# Substitutions in a nanobody directed at an AsnC family transcriptional regulator

The target was an AsnC family transcriptional regulator, with the sequence: MVRAYVLITATAGKALEVVERLRSSPGVIHADAITGEYDVIAEVEAEDIAGIGRLVVERVQSNGVLKTITCLAVQ

The starting binder, a nanobody numbered sequentially along its chain, was: EVQLVESGGGVVQPGGSLRLSCAASGFTLSKYYMYWYRQAAGIERELIAAISTGGRTDYVDSVKGRFTISRDNSENTMYLQMNSLRAEDTGLYYCARLVISSSYYEGQFQFKLSWGQGTLVTVSS

Here is the predicted structure of the unmutated complex.
Amino acid sequence: MVRAYVLITATAGKALEVVERLRSSPGVIHADAITGEYDVIAEVEAEDIAGIGRLVVERVQSNGVLKTITCLAVQ
Amino acid sequence: EVQLVESGGGVVQPGGSLRLSCAASGFTLSKYYMYWYRQAAGIERELIAAISTGGRTDYVDSVKGRFTISRDNSENTMYLQMNSLRAEDTGLYYCARLVISSSYYEGQFQFKLSWGQGTLVTVSS
Repeated sequence: MVRAYVLITATAGKALEVVERLRSSPGVIHADAITGEYDVIAEVEAEDIAGIGRLVVERVQSNGVLKTITCLAVQ
Repeated sequence: EVQLVESGGGVVQPGGSLRLSCAASGFTLSKYYMYWYRQAAGIERELIAAISTGGRTDYVDSVKGRFTISRDNSENTMYLQMNSLRAEDTGLYYCARLVISSSYYEGQFQFKLSWGQGTLVTVSS
């Protein structure tokens, strides 16, 4: 299993909607609205890095999301 | 130069069939996760089907049993066979490739879709 953190730029006014959608999505462990340069952070997991990429484009990058950056969790 | 070129769109009556093609150049199609999306007027692009590097296929519920994604690696081409077409299937159909948009190693990745230009499917009586 691979874990990653996804930093999300949301459409203005959509951050909480994005958080609620992500919290109910398979493969998303946690999601929060945050302060700073990004609007939402999500912790995700998949079998491998390719699976993280699929999860990001299929489930994270939908209505309300403008941009994502993905950082792998180091254990 | 990487390109995705869709073709096979047209006008068809409800209940009819179309086969869309996505010709890839500049990369080996079977080495990437590939998708079909569609976009109806006034709506965001909608994922409809995916094919993995190993050939496993996935579909959204609205097209299961009616649409089939496939590929021909010798032609470097992906297909979408659309049967039992309905008016709600009308829209622009895009193929897409899953890519990392940044190549710099700093422990950060951008995953995104690289799109073709689209082919129009119109289902009307």

All structures and changes in binding were predicted computationally, and none was measured at the bench.

## The CDR3 loop along the target strand

The first design changed Gln110 to Asp in the binder's CDR3 loop, where the glutamine had rested against target Ile69. The substitution was expected to leave affinity essentially intact. The aspartate only grazed target Gln61 and Thr68, which suggested that the original packing had contributed little. The starting sequence remained the incumbent, the best design so far and the basis for the next.

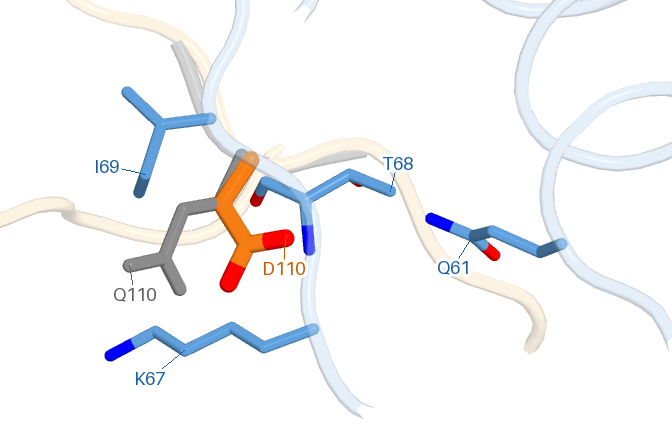
Gln110 to Asp, with the old side chain in gray, the new one in orange, and target Gln61, Lys67, Thr68 and Ile69 in blue. Here and below, any dashes link polar atoms that lie close in one sampled model; the description keeps to bonds found in a majority of the models.

The second design combined Gln110 to Asp with Lys112 to Tyr, replacing both the glutamine on target Ile69 and a lysine that brushed target Val57 and Gln61. Together the changes increased predicted affinity, and this design became the incumbent. Neither new side chain made more than glancing contact, but binder Ile100 now met target Ala50, and binder Phe109 and Phe111 both reached target Ile49. Since Asp110 alone had been neutral, the tyrosine was the likely cause, perhaps by settling the loop against the target.

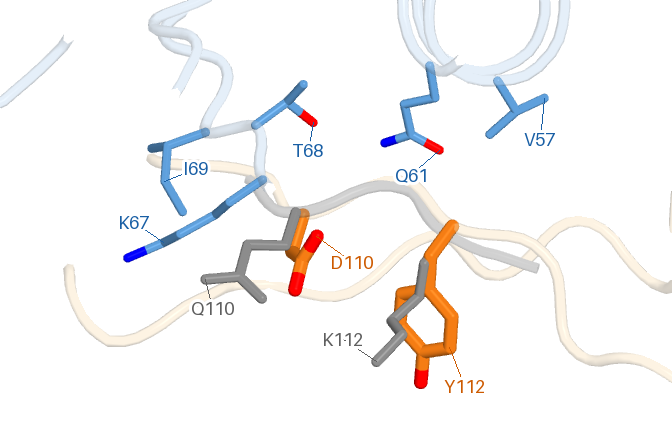
Gln110 to Asp and Lys112 to Tyr, with target Val57, Gln61, Lys67, Thr68 and Ile69.

Binder Asp110, in marginal contact with target Thr68, was next changed to Ile. The binder was predicted to engage the target much as before, and the incumbent stood. Isoleucine made the same faint contact, while binder Ile100 left target Ala50. Position 110 apparently offered a hydrophobic side chain little to pack against.

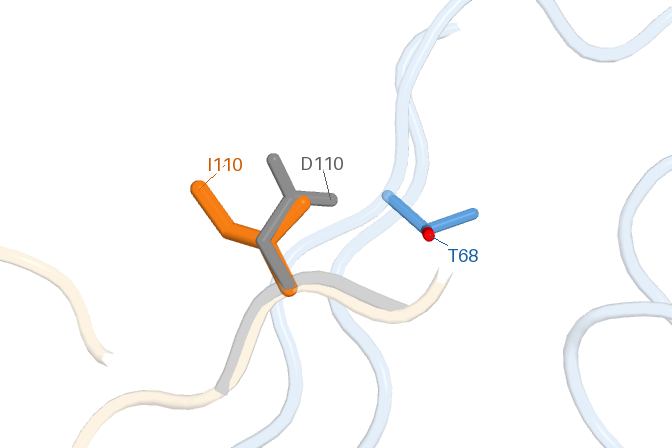
Asp110 to Ile, beside target Thr68.

Phe109 to Tyr altered a binder residue that lay against target Ile49 and Leu72 and shared a backbone hydrogen bond with target Thr70. The predicted outcome was a large stabilization of the complex, and the substitution was carried forward. Tyrosine kept all these contacts, and a new backbone hydrogen bond joined binder Gly107 to target Leu72, although binder Glu44 lost one to the backbone of target Asn63. The added hydroxyl had no evident target partner, so it may have acted by favoring a loop position that extended the pairing with the strand.

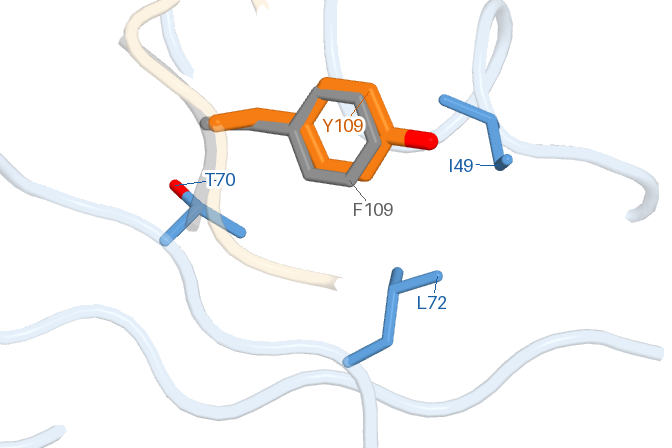
Phe109 to Tyr, with target Ile49, Thr70 and Leu72.

Gly107 to Val placed a side chain on the binder residue now bonded to target Leu72. When it was introduced, modelled binding declined, and the glycine was retained. Valine lost the hydrogen bond and only brushed target Cys71. Glycine adopts backbone angles that are costly for other residues, and the pairing may have required that freedom.

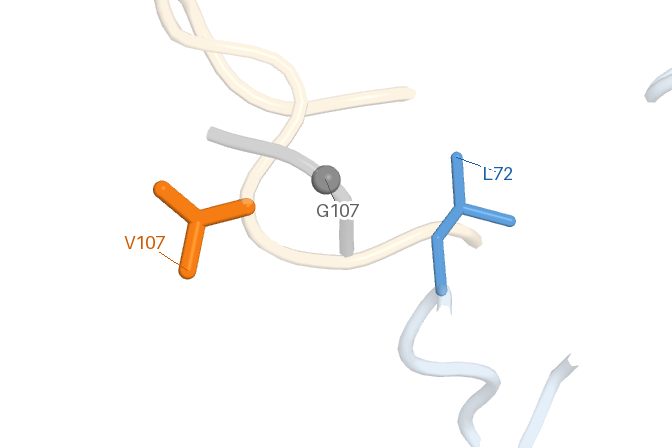
Gly107 to Val, beside target Leu72.

The next design changed Tyr112 to Ile, removing a binder ring that only skimmed target Val57 and Gln61. This was expected to lower affinity sharply, and it was not kept. Isoleucine retained a slight contact with Val57, but binder Ile100 parted from target Ala50 and the bond between binder Gly107 and target Leu72 disappeared. These losses elsewhere suggested that the tyrosine supported the loop in a way that a branched aliphatic residue could not.

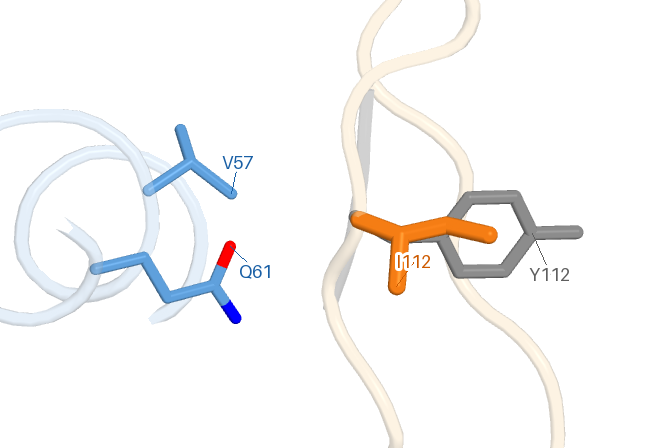
Tyr112 to Ile, with target Val57 and Gln61.

Gly107 to Leu returned to the binder glycine paired with target Leu72. The change decreased predicted affinity, leaving the incumbent in place. Like valine, leucine exchanged the backbone hydrogen bond for a glancing contact with target Cys71. Because leucine lacks valine's branch at the beta carbon, the difficulty probably lay in the loss of glycine's small size or flexibility.

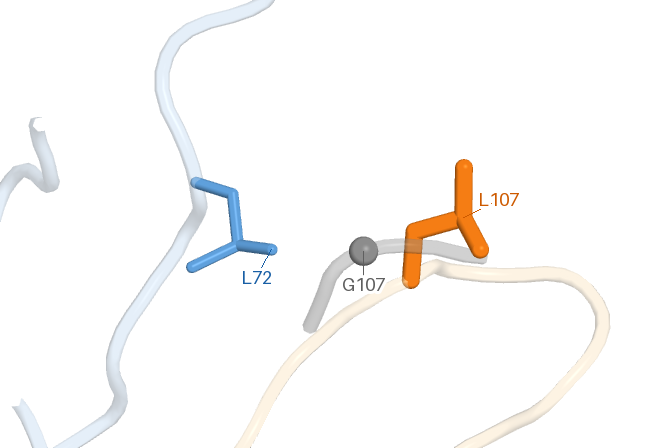
Gly107 to Leu, beside target Leu72.

Tyr109 to His replaced the binder ring seated against target Ile49 and Leu72. The resulting binder was predicted to bind far less readily and was set aside. Histidine preserved the contact with Leu72 and the backbone bond to target Thr70, but no longer reached Ile49. A smaller, more polar ring seemed poorly suited to this aliphatic surface.

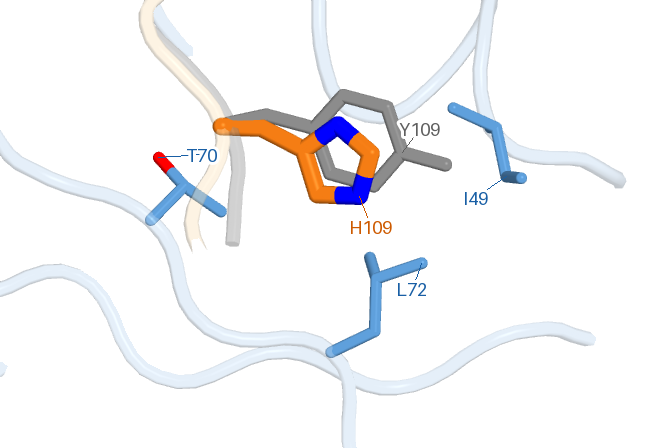
Tyr109 to His, with target Ile49, Thr70 and Leu72.

## The helical face and its border with the strand

Leu98 to Val shortened a CDR3 side chain that lay across Gly53, Arg54 and Val57 on the target's helical face. The computed outcome was a marked destabilization of the complex, so leucine stayed. Valine touched the same residues, yet binder Ile100 lost target Ala50 and binder Tyr109 lost target Ile49. The shorter side chain may have maintained its own contacts only by shifting the rest of the loop.

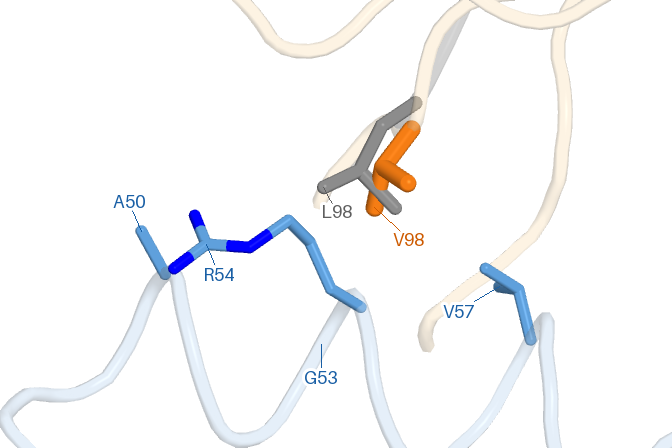
Leu98 to Val, with target Ala50, Gly53, Arg54 and Val57.

Tyr33 to Gln, in CDR1, was then paired with Asp110 to Asn. The tyrosine had both packed against target Arg54 and hydrogen bonded to it, while the aspartate had grazed target Thr68. With both substitutions, predicted binding held steady, and the incumbent was retained. Gln33 kept the packing without the hydrogen bond, Asn110 lightly touched target Thr68 and Ile69, and binder Tyr35 gained contact with target Val57. The bond to Arg54 therefore appeared dispensable, although compensation could not be excluded.

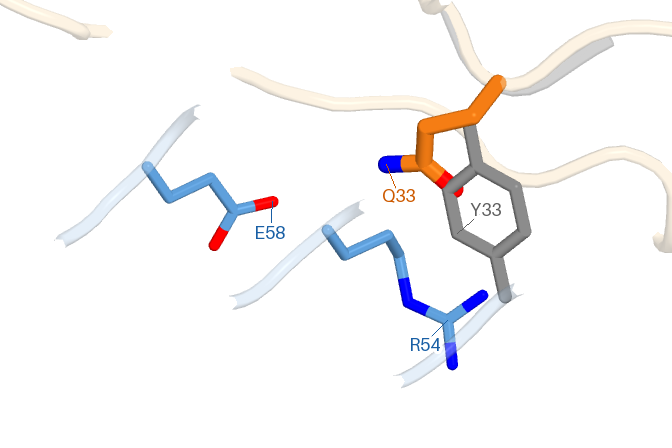
Tyr33 to Gln, with target Arg54 and Glu58.

Another design joined Tyr33 to Gln, again opposite target Arg54, with Phe111 to Trp. The phenylalanine had nestled among target Ile49, Ile52, Gly53, Val56 and Thr70, with a backbone hydrogen bond to target Gln61. The pair was expected to lower affinity greatly and was not adopted. Gln33 behaved as before and Trp111 kept the same partners, but binder Leu98 lost target Gly53, Ile100 lost target Ala50, and Gly107 lost its bond to target Leu72. The bulky indole plausibly wedged the loop outward, since Gln33 had been tolerated earlier, but tryptophan was not examined alone.

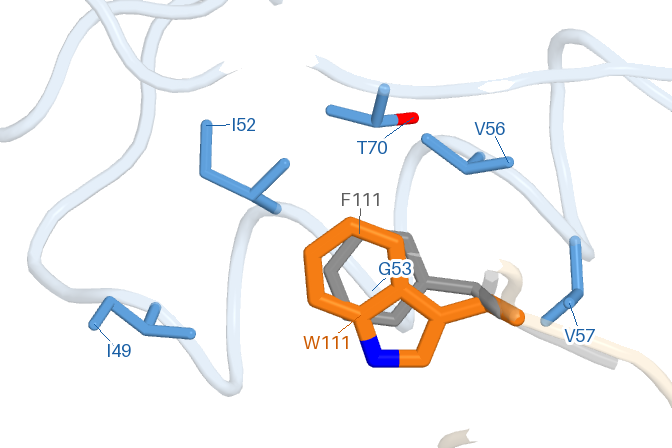
Phe111 to Trp, among target Ile49, Ile52, Gly53, Val56, Val57 and Thr70.

Ser102 to Asp and Tyr109 to Phe together altered a binder serine with no stable target contact and the ring on target Ile49 and Leu72. These changes strongly decreased predicted affinity, and neither was kept. Asp102 found no steady partner and Phe109 retained the local contacts, but binder Ile100 and Gly107 again lost their hold on target Ala50 and Leu72, respectively. Undoing the earlier gain at position 109 could account for the decline, which left the effect of the aspartate unresolved.

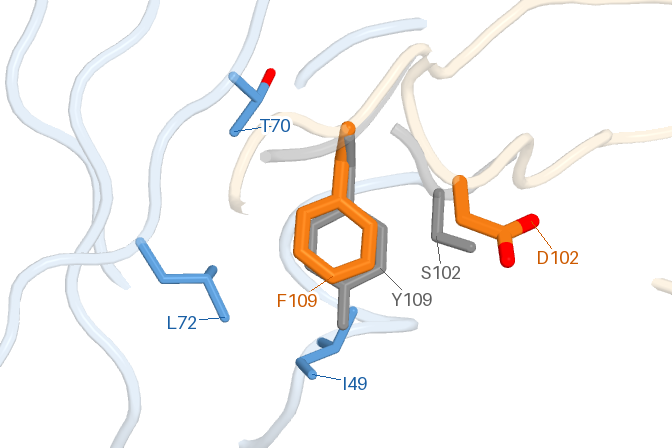
Tyr109 to Phe and Ser102 to Asp, with target Ile49, Thr70 and Leu72.

Tyr35 to Lys replaced a CDR1 residue that lay against target Glu58 and hydrogen bonded to it. The modelled binder now bound far less readily, and the incumbent stood. Lysine stayed against Glu58 and formed a salt bridge with it, and binder Glu44 gained a hydrogen bond to target Asn63, so the contacts did not explain the result. Possibly the ion pair failed to repay the cost of desolvating its charges and losing a rigid ring.

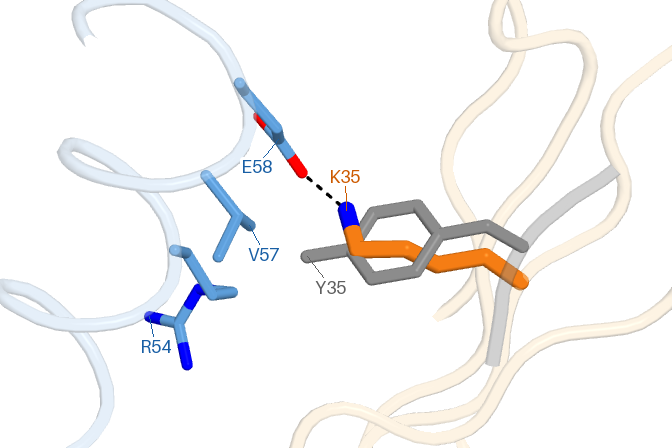
Tyr35 to Lys, with target Arg54, Val57 and Glu58.

Phe111 to Met changed the binder residue in the pocket lined by target Ile49, Ile52, Gly53, Val56 and Thr70. The predicted stability of the complex was essentially unchanged, and phenylalanine was retained. Methionine reproduced the pocket contacts and the backbone bond to target Gln61, while binder Ile100 moved from target Ala50 to Ile49 and Gly53. The pocket thus seemed to need a hydrophobic group of suitable volume, whether aromatic or not.

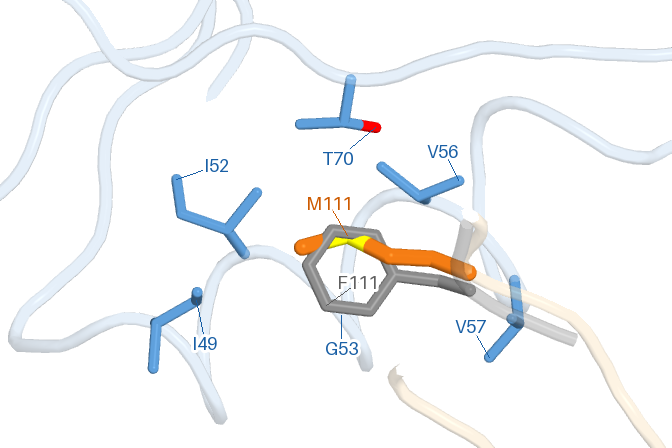
Phe111 to Met, among target Ile49, Ile52, Gly53, Val56, Val57 and Thr70.

## Positions around the hydrophobic patch

Ser103 to Leu was introduced together with Tyr109 to Phe. The binder serine had made no persistent target contact, whereas the tyrosine had covered target Ile49 and Leu72. With both in place, computed binding declined steeply, and the design was dropped. Leu103 reached target Ile69 and Phe109 kept the tyrosine's partners, so the contacts offered no explanation. The earlier comparisons at position 109 pointed to the missing hydroxyl.

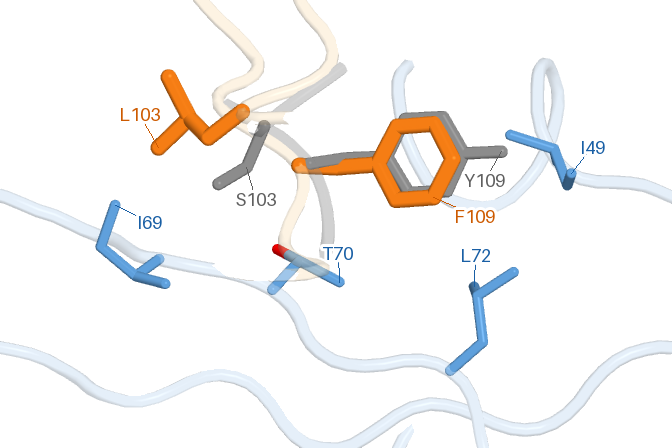
Tyr109 to Phe and Ser103 to Leu, with target Ile49, Ile69, Thr70 and Leu72.

Tyr112 to Gly removed the binder side chain that skimmed target Val57 and Gln61. The substitution was expected to lower affinity substantially, and tyrosine stayed. Glycine still grazed both residues and binder Tyr35 gained target Val57, so no lost contact accounted for the decline. As lysine and isoleucine had also fared worse than tyrosine, a role for the ring in shaping CDR3 remained the most consistent interpretation.

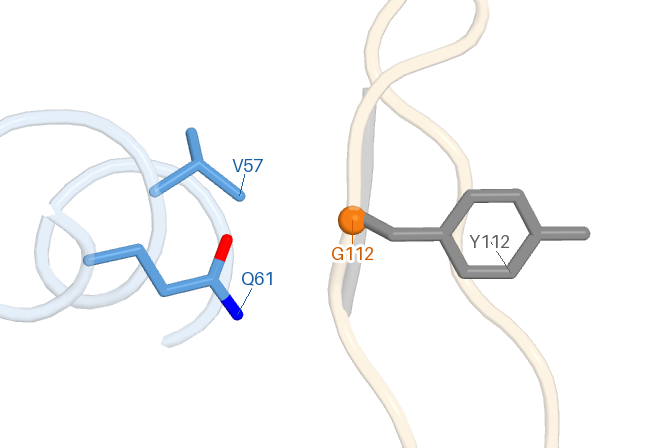
Tyr112 to Gly, with target Val57 and Gln61.

Ser103 to Leu was then made alone, replacing the binder serine that lacked a steady partner. The change increased predicted affinity, and this design became the incumbent. Leucine settled against target Ile69, probably burying more of that hydrophobic side chain on the strand. Its benefit had apparently been masked when Tyr109 was replaced at the same time.

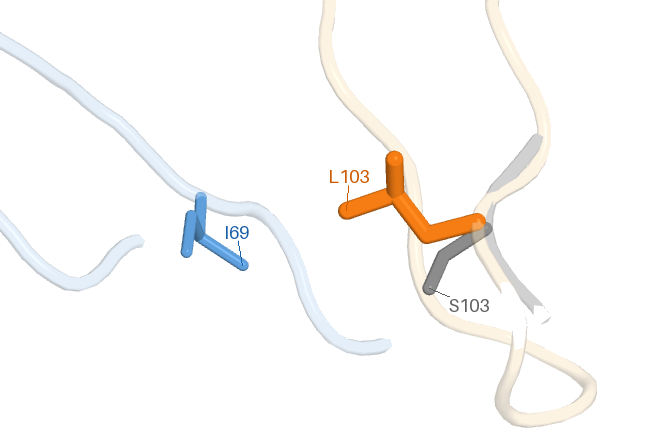
Ser103 to Leu, beside target Ile69.

Tyr33 to Arg and Asp110 to Arg replaced the binder ring resting on target Arg54 and the aspartate grazing target Thr68. The binder was now predicted to bind less readily, and the incumbent was kept. Arg33 formed a salt bridge with target Glu58 but also lay against the positive Arg54, while Arg110 approached target Lys67. Repulsion between like charges was a likely cause, although the two sites could not be separated.

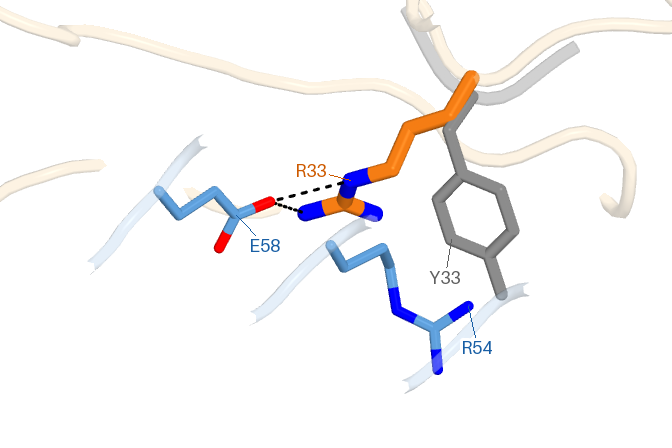
Tyr33 to Arg, with target Arg54 and Glu58.

## The interface as a whole

The best design overall carried Ser103 to Leu, Phe109 to Tyr, Gln110 to Asp and Lys112 to Tyr. Its interface was modelled with confidence, and it was predicted to bind far better than the starting nanobody.

Its sequence was: EVQLVESGGGVVQPGGSLRLSCAASGFTLSKYYMYWYRQAAGIERELIAAISTGGRTDYVDSVKGRFTISRDNSENTMYLQMNSLRAEDTGLYYCARLVISSLYYEGQYDFYLSWGQGTLVTVSS

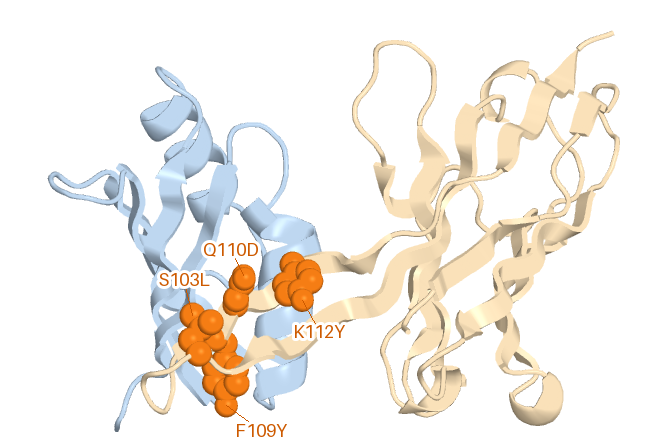
The whole final complex, with the target in pale blue, the binder in pale orange and the side chains that differ from the start as orange spheres.

The predictions favored a binder whose CDR3 paired with the target strand at Thr70 and Leu72 while covering the hydrophobic helical face from Ile49 to Val57. On the binder, this called for glycine at 107, tyrosine at 109, the reach of leucine at 98, and phenylalanine or methionine at 111. Leucine at 103 added useful packing against target Ile69. Tyrosine was also preferred at 35, opposite target Glu58, and at 112, despite its slight direct contact. Position 110 accepted glutamine, aspartate, asparagine and isoleucine, and position 33 appeared to tolerate glutamine.

The predictions disfavored valine or leucine at binder position 107, a shorter side chain at 98, and every tested alternative to tyrosine at 35, 109 and 112. Tryptophan at 111 and positive charges near target Arg54 and Lys67 also appeared best avoided, although that evidence came from paired substitutions. Neither design that gained a salt bridge to target Glu58 improved on its incumbent. The modelled gains came instead with well-fitted hydrophobic packing and with residues that seemed to hold the loop against the strand and helical face.